# Mutating a minibinder against 7,8-dihydroneopterin aldolase

The target is 7,8-dihydroneopterin aldolase from Bacteroidota.

Target sequence: MHKVCVNGLEIFAFHGISEEEKKTGTTFILDIEIECNFTKAAYEDNLKYTIDYSQVCSIAEEQMKITSNVVEHVAQRIVNAIYQRFSDIKKVKIKIQKKNPPLNAKLFSVGVEIEQ

Starting binder: GPWVFTGYNPELAERFAEENARPLRRLARRALREARDGEERSVSEGDVTVSARINEEAGRAVLSARLPNPDPSDPRDLNLALVLPAEDRELLQ

Every structure and binding outcome below comes from computation rather than experimental measurement.

## Round 1

If the binder takes R53L, R60P, V62I and A81I, the complex is predicted to form far less readily, so the starting design remains the baseline. The variant has no reliable placement on the target. In the baseline, binder Arg53 hydrogen-bonds to the target backbone at Tyr83, Gln84 and Phe86, and binder Arg60 bonds to target Tyr83 and the Lys90 backbone. Leucine and proline cannot supply those bonds, and proline may also distort strand 3, but no single mutation can be blamed.

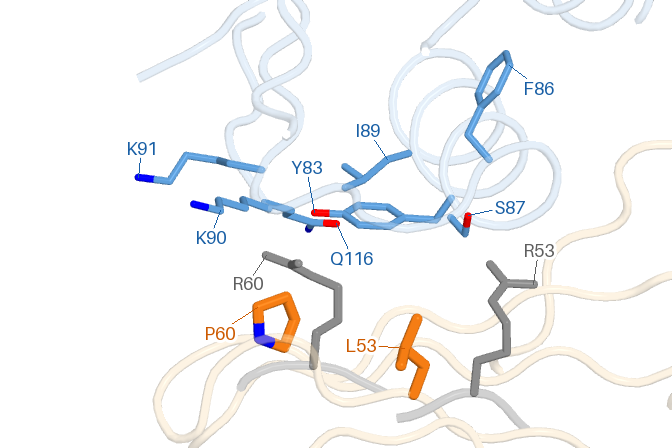
R60P and R53L near target Tyr83, Phe86 and Lys90, with old side chains in gray, new ones in orange and target residues in blue. In every panel, a dashed line is a polar contact in that particular model; some don't hold up in repeat predictions, and the text doesn't count them.

## Round 2

With R53W and A58S, predicted binding comes out far weaker than the baseline, and no convincing complex emerges. Binder Ala58 only grazes target Ile89 and Lys90, so losing the arginine on strand 2 is the likelier cause. Tryptophan's single ring NH is a poor substitute for a guanidinium group that can reach several backbone carbonyls.

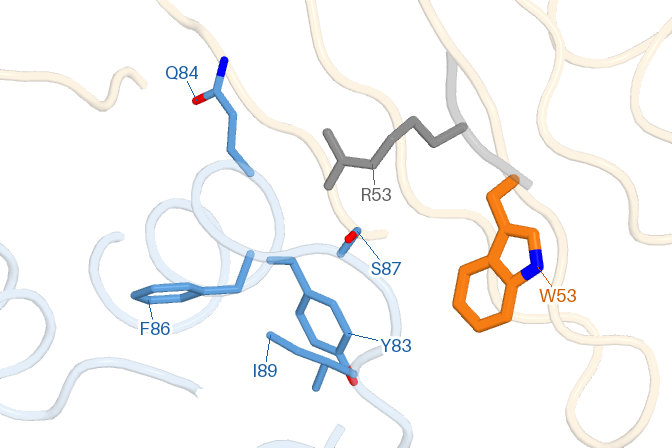
R53W beside target Tyr83, Gln84 and Phe86.

## Round 3

R60K with L82I is predicted to be favorable for binding, and the pair enters the baseline. On strand 3, binder Lys60 keeps the hydrogen bonds to target Tyr83 and the Lys90 backbone, and adds one to the Gln116 backbone. Nearby, binder Glu57 gains a salt bridge with target Lys90, and binder Ala58 settles against that same lysine. Binder residue 82 hardly meets target Asn80 either way, which suggests, without proving, that R60K matters more.

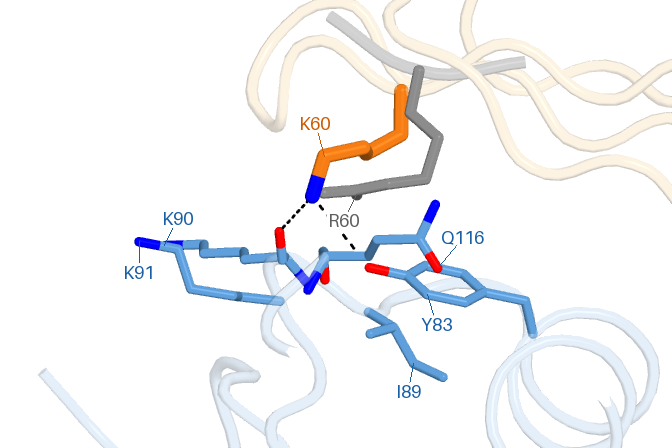
R60K with target Tyr83, Lys90 and Gln116.

## Round 4

V4S and R53L are evaluated together, and the predicted effect on binding is strongly unfavorable, with no dependable docking. Binder Val4 normally rests against target Gln76 and Arg77, and serine offers less nonpolar surface for that job. Leucine, meanwhile, cannot make the hydrogen bonds of binder Arg53, so two separate patches probably suffer at once.

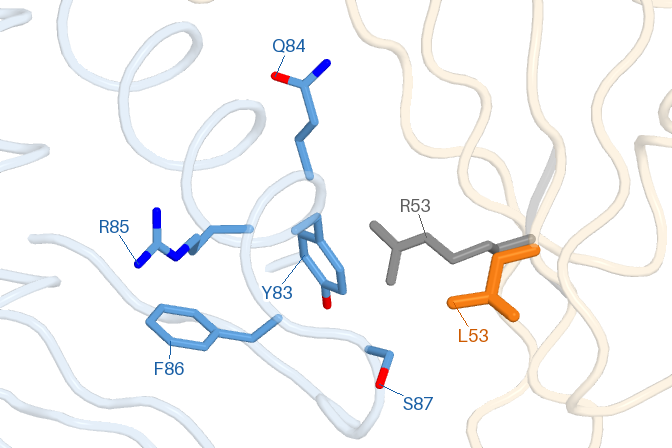
R53L alongside the target stretch from Tyr83 to Ser87.

## Round 5

If the binder undergoes E57R and K60L, the complex is expected to form less readily. Binder Arg57 trades the salt bridge with target Lys90 for one with target Asp88. Binder Leu60 touches target Tyr83 and Gln116 but loses the lysine's hydrogen bonds. Although binder Asn55 gains bonds to the target backbone, binder Arg53 and Ala81 lose theirs to target Gln84 and Asn80, respectively. The new contacts apparently fail to repay the losses.

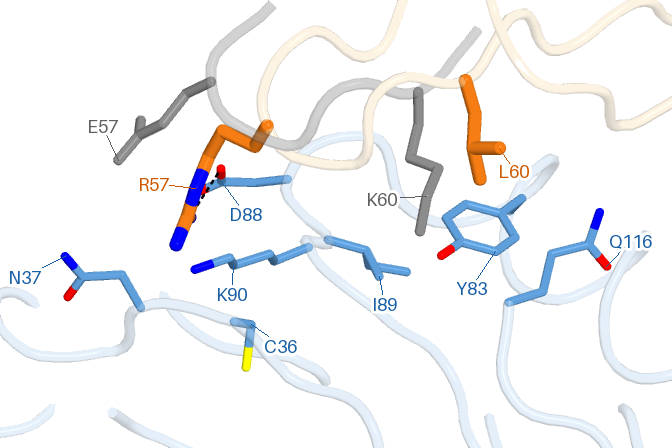
K60L and E57R near target Tyr83, Asp88, Lys90 and Gln116.

## Round 6

With A58P and V62F, modelled binding is far weaker than the baseline, and the binder's position becomes uncertain. Binder Val62 sits on strand 3 against target Tyr83, where a phenyl ring may be too bulky. Proline could equally reshape the binder loop that meets target Lys90.

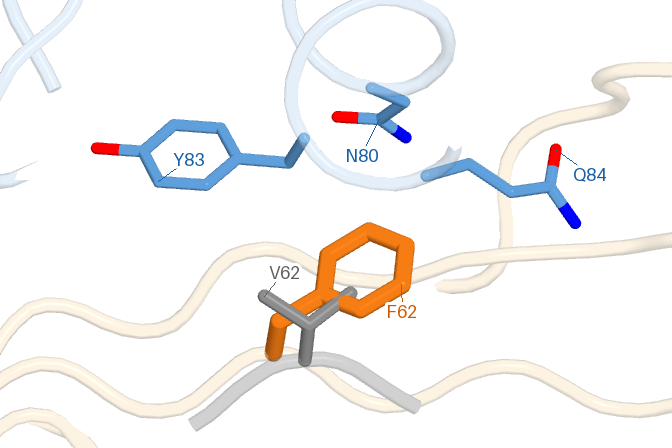
V62F facing target Asn80, Tyr83 and Gln84.

## Round 7

E18K plus A81S is favorable for predicted binding, and both are carried forward. On strand 4, binder Ser81 preserves alanine's backbone bond to target Asn80 and its contact with target Gln84, while the hydroxyl adds a bond to that asparagine. This plausibly helps, even as binder Lys60 loses its bond to target Gln116. Binder residue 18, on helix 1, makes no lasting contact, so its share is unknown.

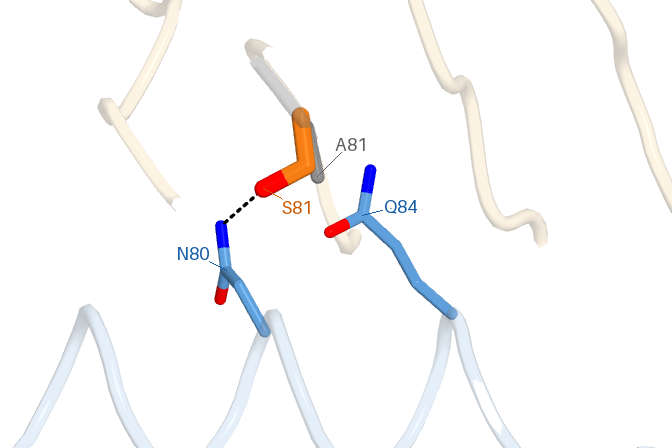
A81S next to target Asn80 and Gln84.

## Round 8

For T49E and N79R, the computed call on binding is unfavorable. These binder positions lie on strands 2 and 4, and neither engages the target consistently before or after mutation. The contacts do not explain this result.

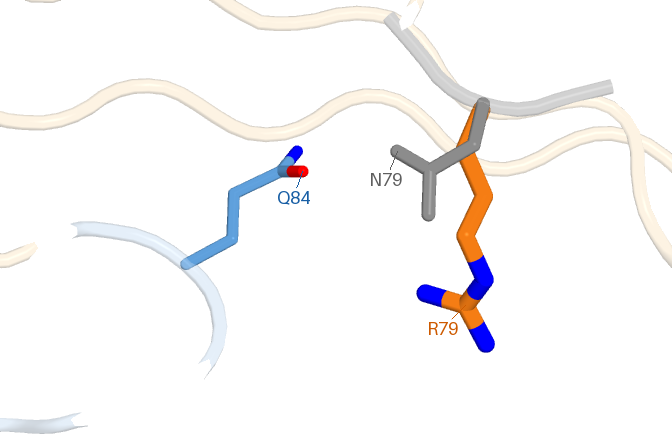
N79R shown with target Gln84.

## Round 9

If Y8R and S64N are introduced, the complex is predicted to form much less readily. Binder residue 8 still just brushes target Ile66, and binder Asn64 keeps serine's hydrogen bond to target Gln84 while lying against it. However, binder Leu80 loses its backbone bond to that glutamine, and binder Phe5 and Ser81 lose their packing against target Ile66 and Asn80, respectively. The longer asparagine may disturb the fit, though the new arginine could also shift the N-terminal loop.

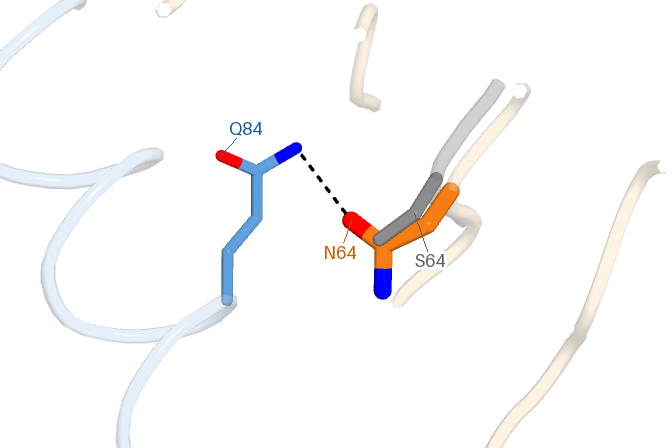
S64N beside target Gln84.

## Round 10

With V4N and R53L, computed binding falls far below the baseline, leaving no trustworthy bound structure. Asparagine puts a polar amide where binder Val4 lies against target Gln76, Arg77 and Asn80. Leucine removes the group through which binder Arg53 bonds to the target Tyr83 backbone. As in round 4, the effects cannot be separated.

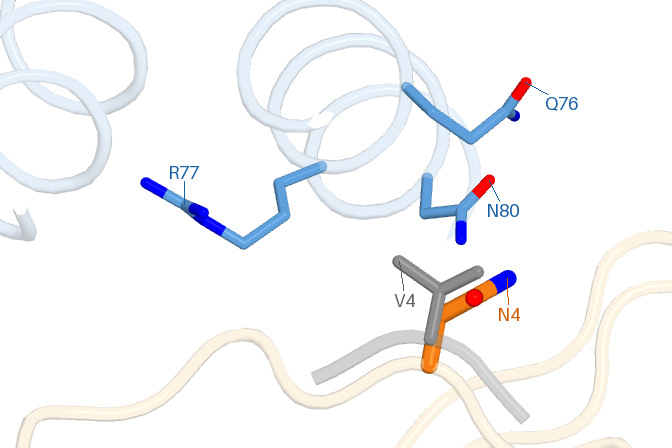
V4N among target Gln76, Arg77 and Asn80.

## Round 11

The combination of G7A, P10V, A58L and N79H is predicted to be very unfavorable for binding. Binder Val10 extends its reach from target Ile66 to His73 and Arg77, and binder Leu58 spreads from target Lys90 to Asp88 and Ile89. Yet binder Phe5 and Thr6 stop nestling against target Ile66 and Gln84, respectively. Extra bulk at binder position 7 or 10 may displace the N-terminal loop, so touching more residues need not mean fitting better.

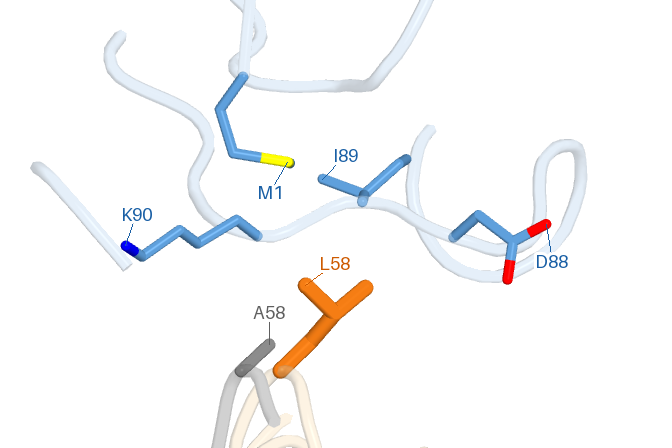
A58L with target Asp88, Ile89 and Lys90.

## Round 12

P10K, R53M, E57G and A58I are assessed as a set, and the binding prediction is strongly unfavorable, with no settled docking. Methionine approaches the length of binder Arg53 but lacks its hydrogen-bond donors. Glycine removes the salt bridge to target Lys90, and lysine brings a charge to where binder Pro10 meets the nonpolar target Ile66. Any of these could contribute.

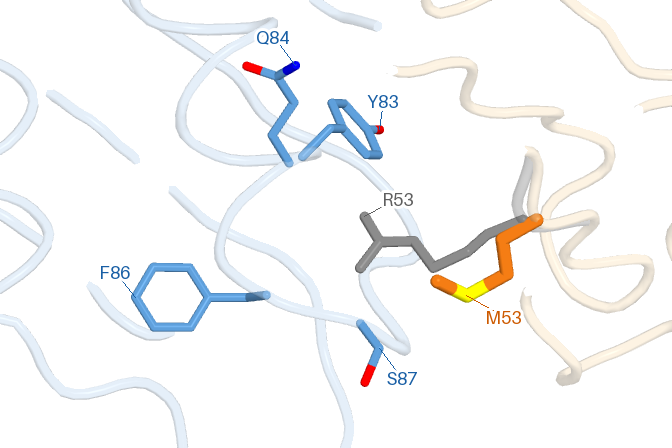
R53M, laid onto the earlier design's pose, near target Tyr83, Gln84, Phe86 and Ser87.

## Round 13

If the binder takes R53S and K60L, the complex is expected to form far less readily, and its geometry is unresolved. Binder Arg53 and Lys60 bond to the target backbone at Tyr83 and Lys90, respectively. Serine is probably too short to stand in for the first, and leucine has no side-chain donor to replace the second.

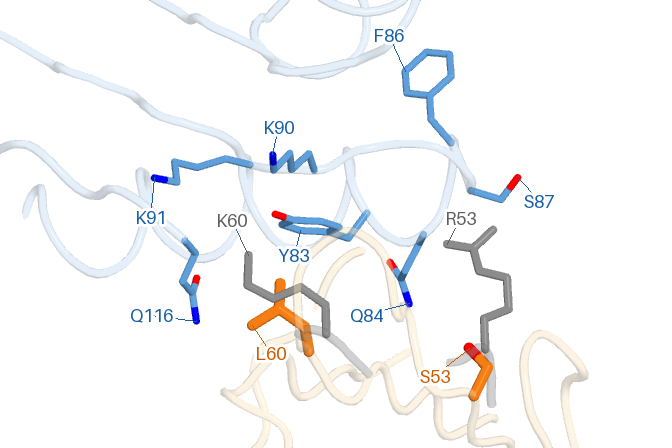
K60L and R53S near target Tyr83, Ser87 and Lys90.

## Round 14

With V4I and L84M, predicted binding comes out stronger, and this variant becomes the baseline. Binder Ile4 still leans on target Gln76 and Arg77, though no longer on Asn80, while binder residue 84 has no persistent contact either way. A slightly larger branched side chain may better cover the carbon stems of those polar target residues, but no new contact accounts for the gain.

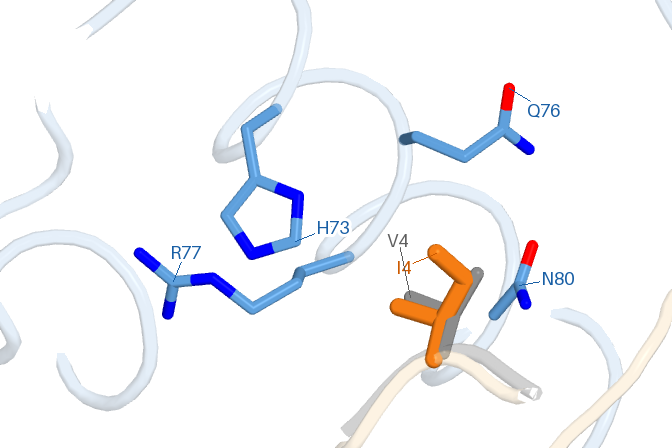
V4I near target His73, Gln76, Arg77 and Asn80.

## Round 15

V62A with L63A is strongly unfavorable for modelled binding, and the binder cannot be placed with confidence. Trimming binder Val62 removes surface that meets target Tyr83. Binder Leu63 scarcely reaches target Gln84, so any harm from shortening it may come through the binder's own fold.

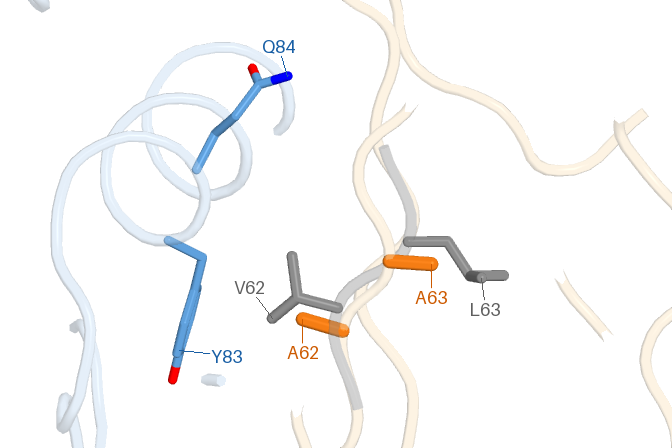
V62A and L63A with target Tyr83 and Gln84.

## Round 16

K60R and S81A restore two starting residues, and the computed call on binding is unfavorable. Binder Arg60 keeps the bond to the target Lys90 backbone and adds bonds to target Tyr83 and Gln116. Binder Ala81 holds target Asn80 through a backbone bond in place of serine's side-chain bond. Elsewhere, binder Arg53 loses its bonds to target Gln84 and Phe86, and binder Asn79 loses one to that glutamine. These losses may outweigh the local gains.

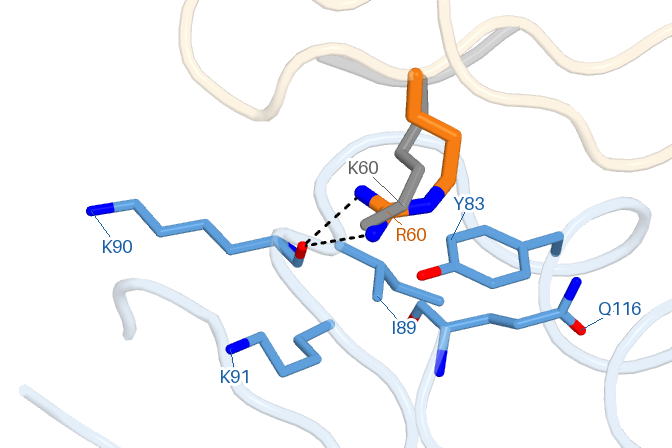
K60R beside target Tyr83, Lys90 and Gln116.

## Round 17

If the binder undergoes E19R, N79R, S81A and L91E, the complex is predicted to form more readily, and all four join the baseline. Binder positions 19 and 91 have no steady contact, while binder Arg79 and Ala81 give up side-chain bonds to target Gln84 and Asn80, respectively, with alanine bonding through its backbone instead. Binder Gly7 gains a backbone bond to target Gln63. Target Gln84 gains packing with binder Ser64 but loses packing with binder Thr6 and a bond from binder Arg53.

These mixed changes offer no clear explanation. N79R and S81A each appeared in a losing pair, so their effects may depend on the surrounding sequence.

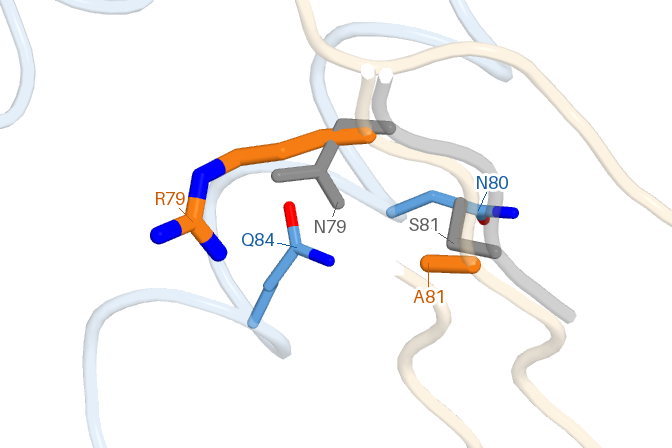
S81A and N79R near target Asn80 and Gln84.

## Round 18

With F5V, V62A, L80V and A81I, expected binding is far weaker than the baseline, and no credible bound arrangement appears. The first two shrink binder side chains that cover target Ile66, Arg77 and Tyr83. The others put beta-branched residues where the binder's strand 4 backbone bonds to target Gln84 and Asn80. Both lost packing and crowding are plausible causes.

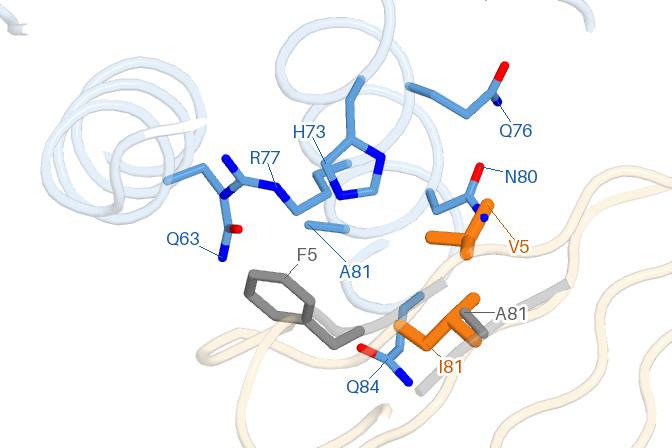
F5V and A81I, laid onto the earlier design's pose, near target Arg77, Asn80 and Gln84.

## Round 19

R53T plus K60D is predicted to be highly unfavorable for binding, with no reliable complex, so the baseline stands. Threonine probably cannot span the distance that binder Arg53 covers to the target backbone at Tyr83 and Phe86. Aspartate replaces the positive donor of binder Lys60 with a negative acceptor, a poor partner for the target Lys90 carbonyl.

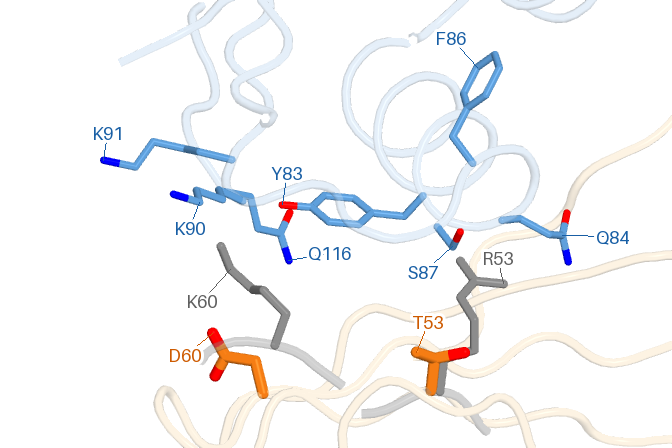
K60D and R53T with target Tyr83, Phe86 and Lys90.

## The final design

The best design comes from round 17 and is predicted to bind far better than the start. It carries V4I, E18K, E19R, R60K, N79R, L82I, L84M and L91E.

Final binder: GPWIFTGYNPELAERFAKRNARPLRRLARRALREARDGEERSVSEGDVTVSARINEEAGKAVLSARLPNPDPSDPRDLRLAIVMPAEDREELQ

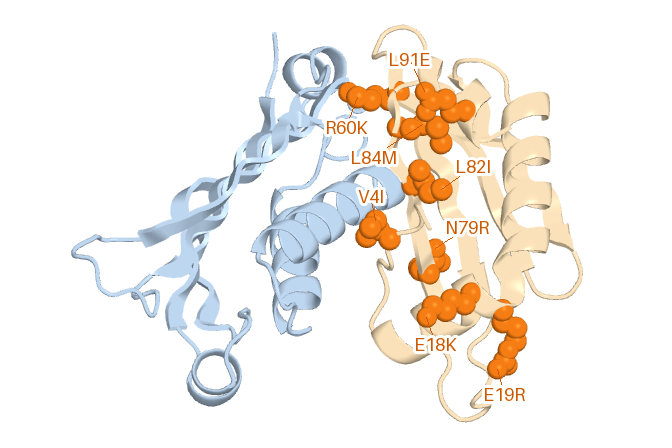
The whole final complex, with the target in pale blue, the binder in pale orange and side chains that differ from the start as orange spheres.

## What this target wants from a binder

The predictions favor long, positive hydrogen-bond donors aimed at the target backbone: binder Arg53 for target Tyr83 and Phe86, and binder Lys60 for target Lys90. Every variant lacking binder Arg53 fares far worse, although each also carries other mutations. In the adjoining binder loop, the acidic Glu57 and small Ala58 complement target Lys90.

The favored nonpolar contacts are binder Ile4 against target Gln76, Arg77 and Asn80, binder Phe5 and Pro10 against target Ile66, and binder Val62 and Val83 against target Tyr83. Small hydroxyl side chains, binder Thr6 and Ser64, suit target Gln84. Backbone bonds from binder Thr6, Gly7, Leu80, Ala81 and Val83 complete the fit, and binder position 81 accepts alanine or serine.

Because mutations always come in groups here, the warnings are inferences. On the binder, the predictions argue against replacing Arg53, removing the donor at position 60, resizing Val62, making position 4 polar, or adding bulk at positions 7, 10, 58 and 64 or anything as large as isoleucine at 81.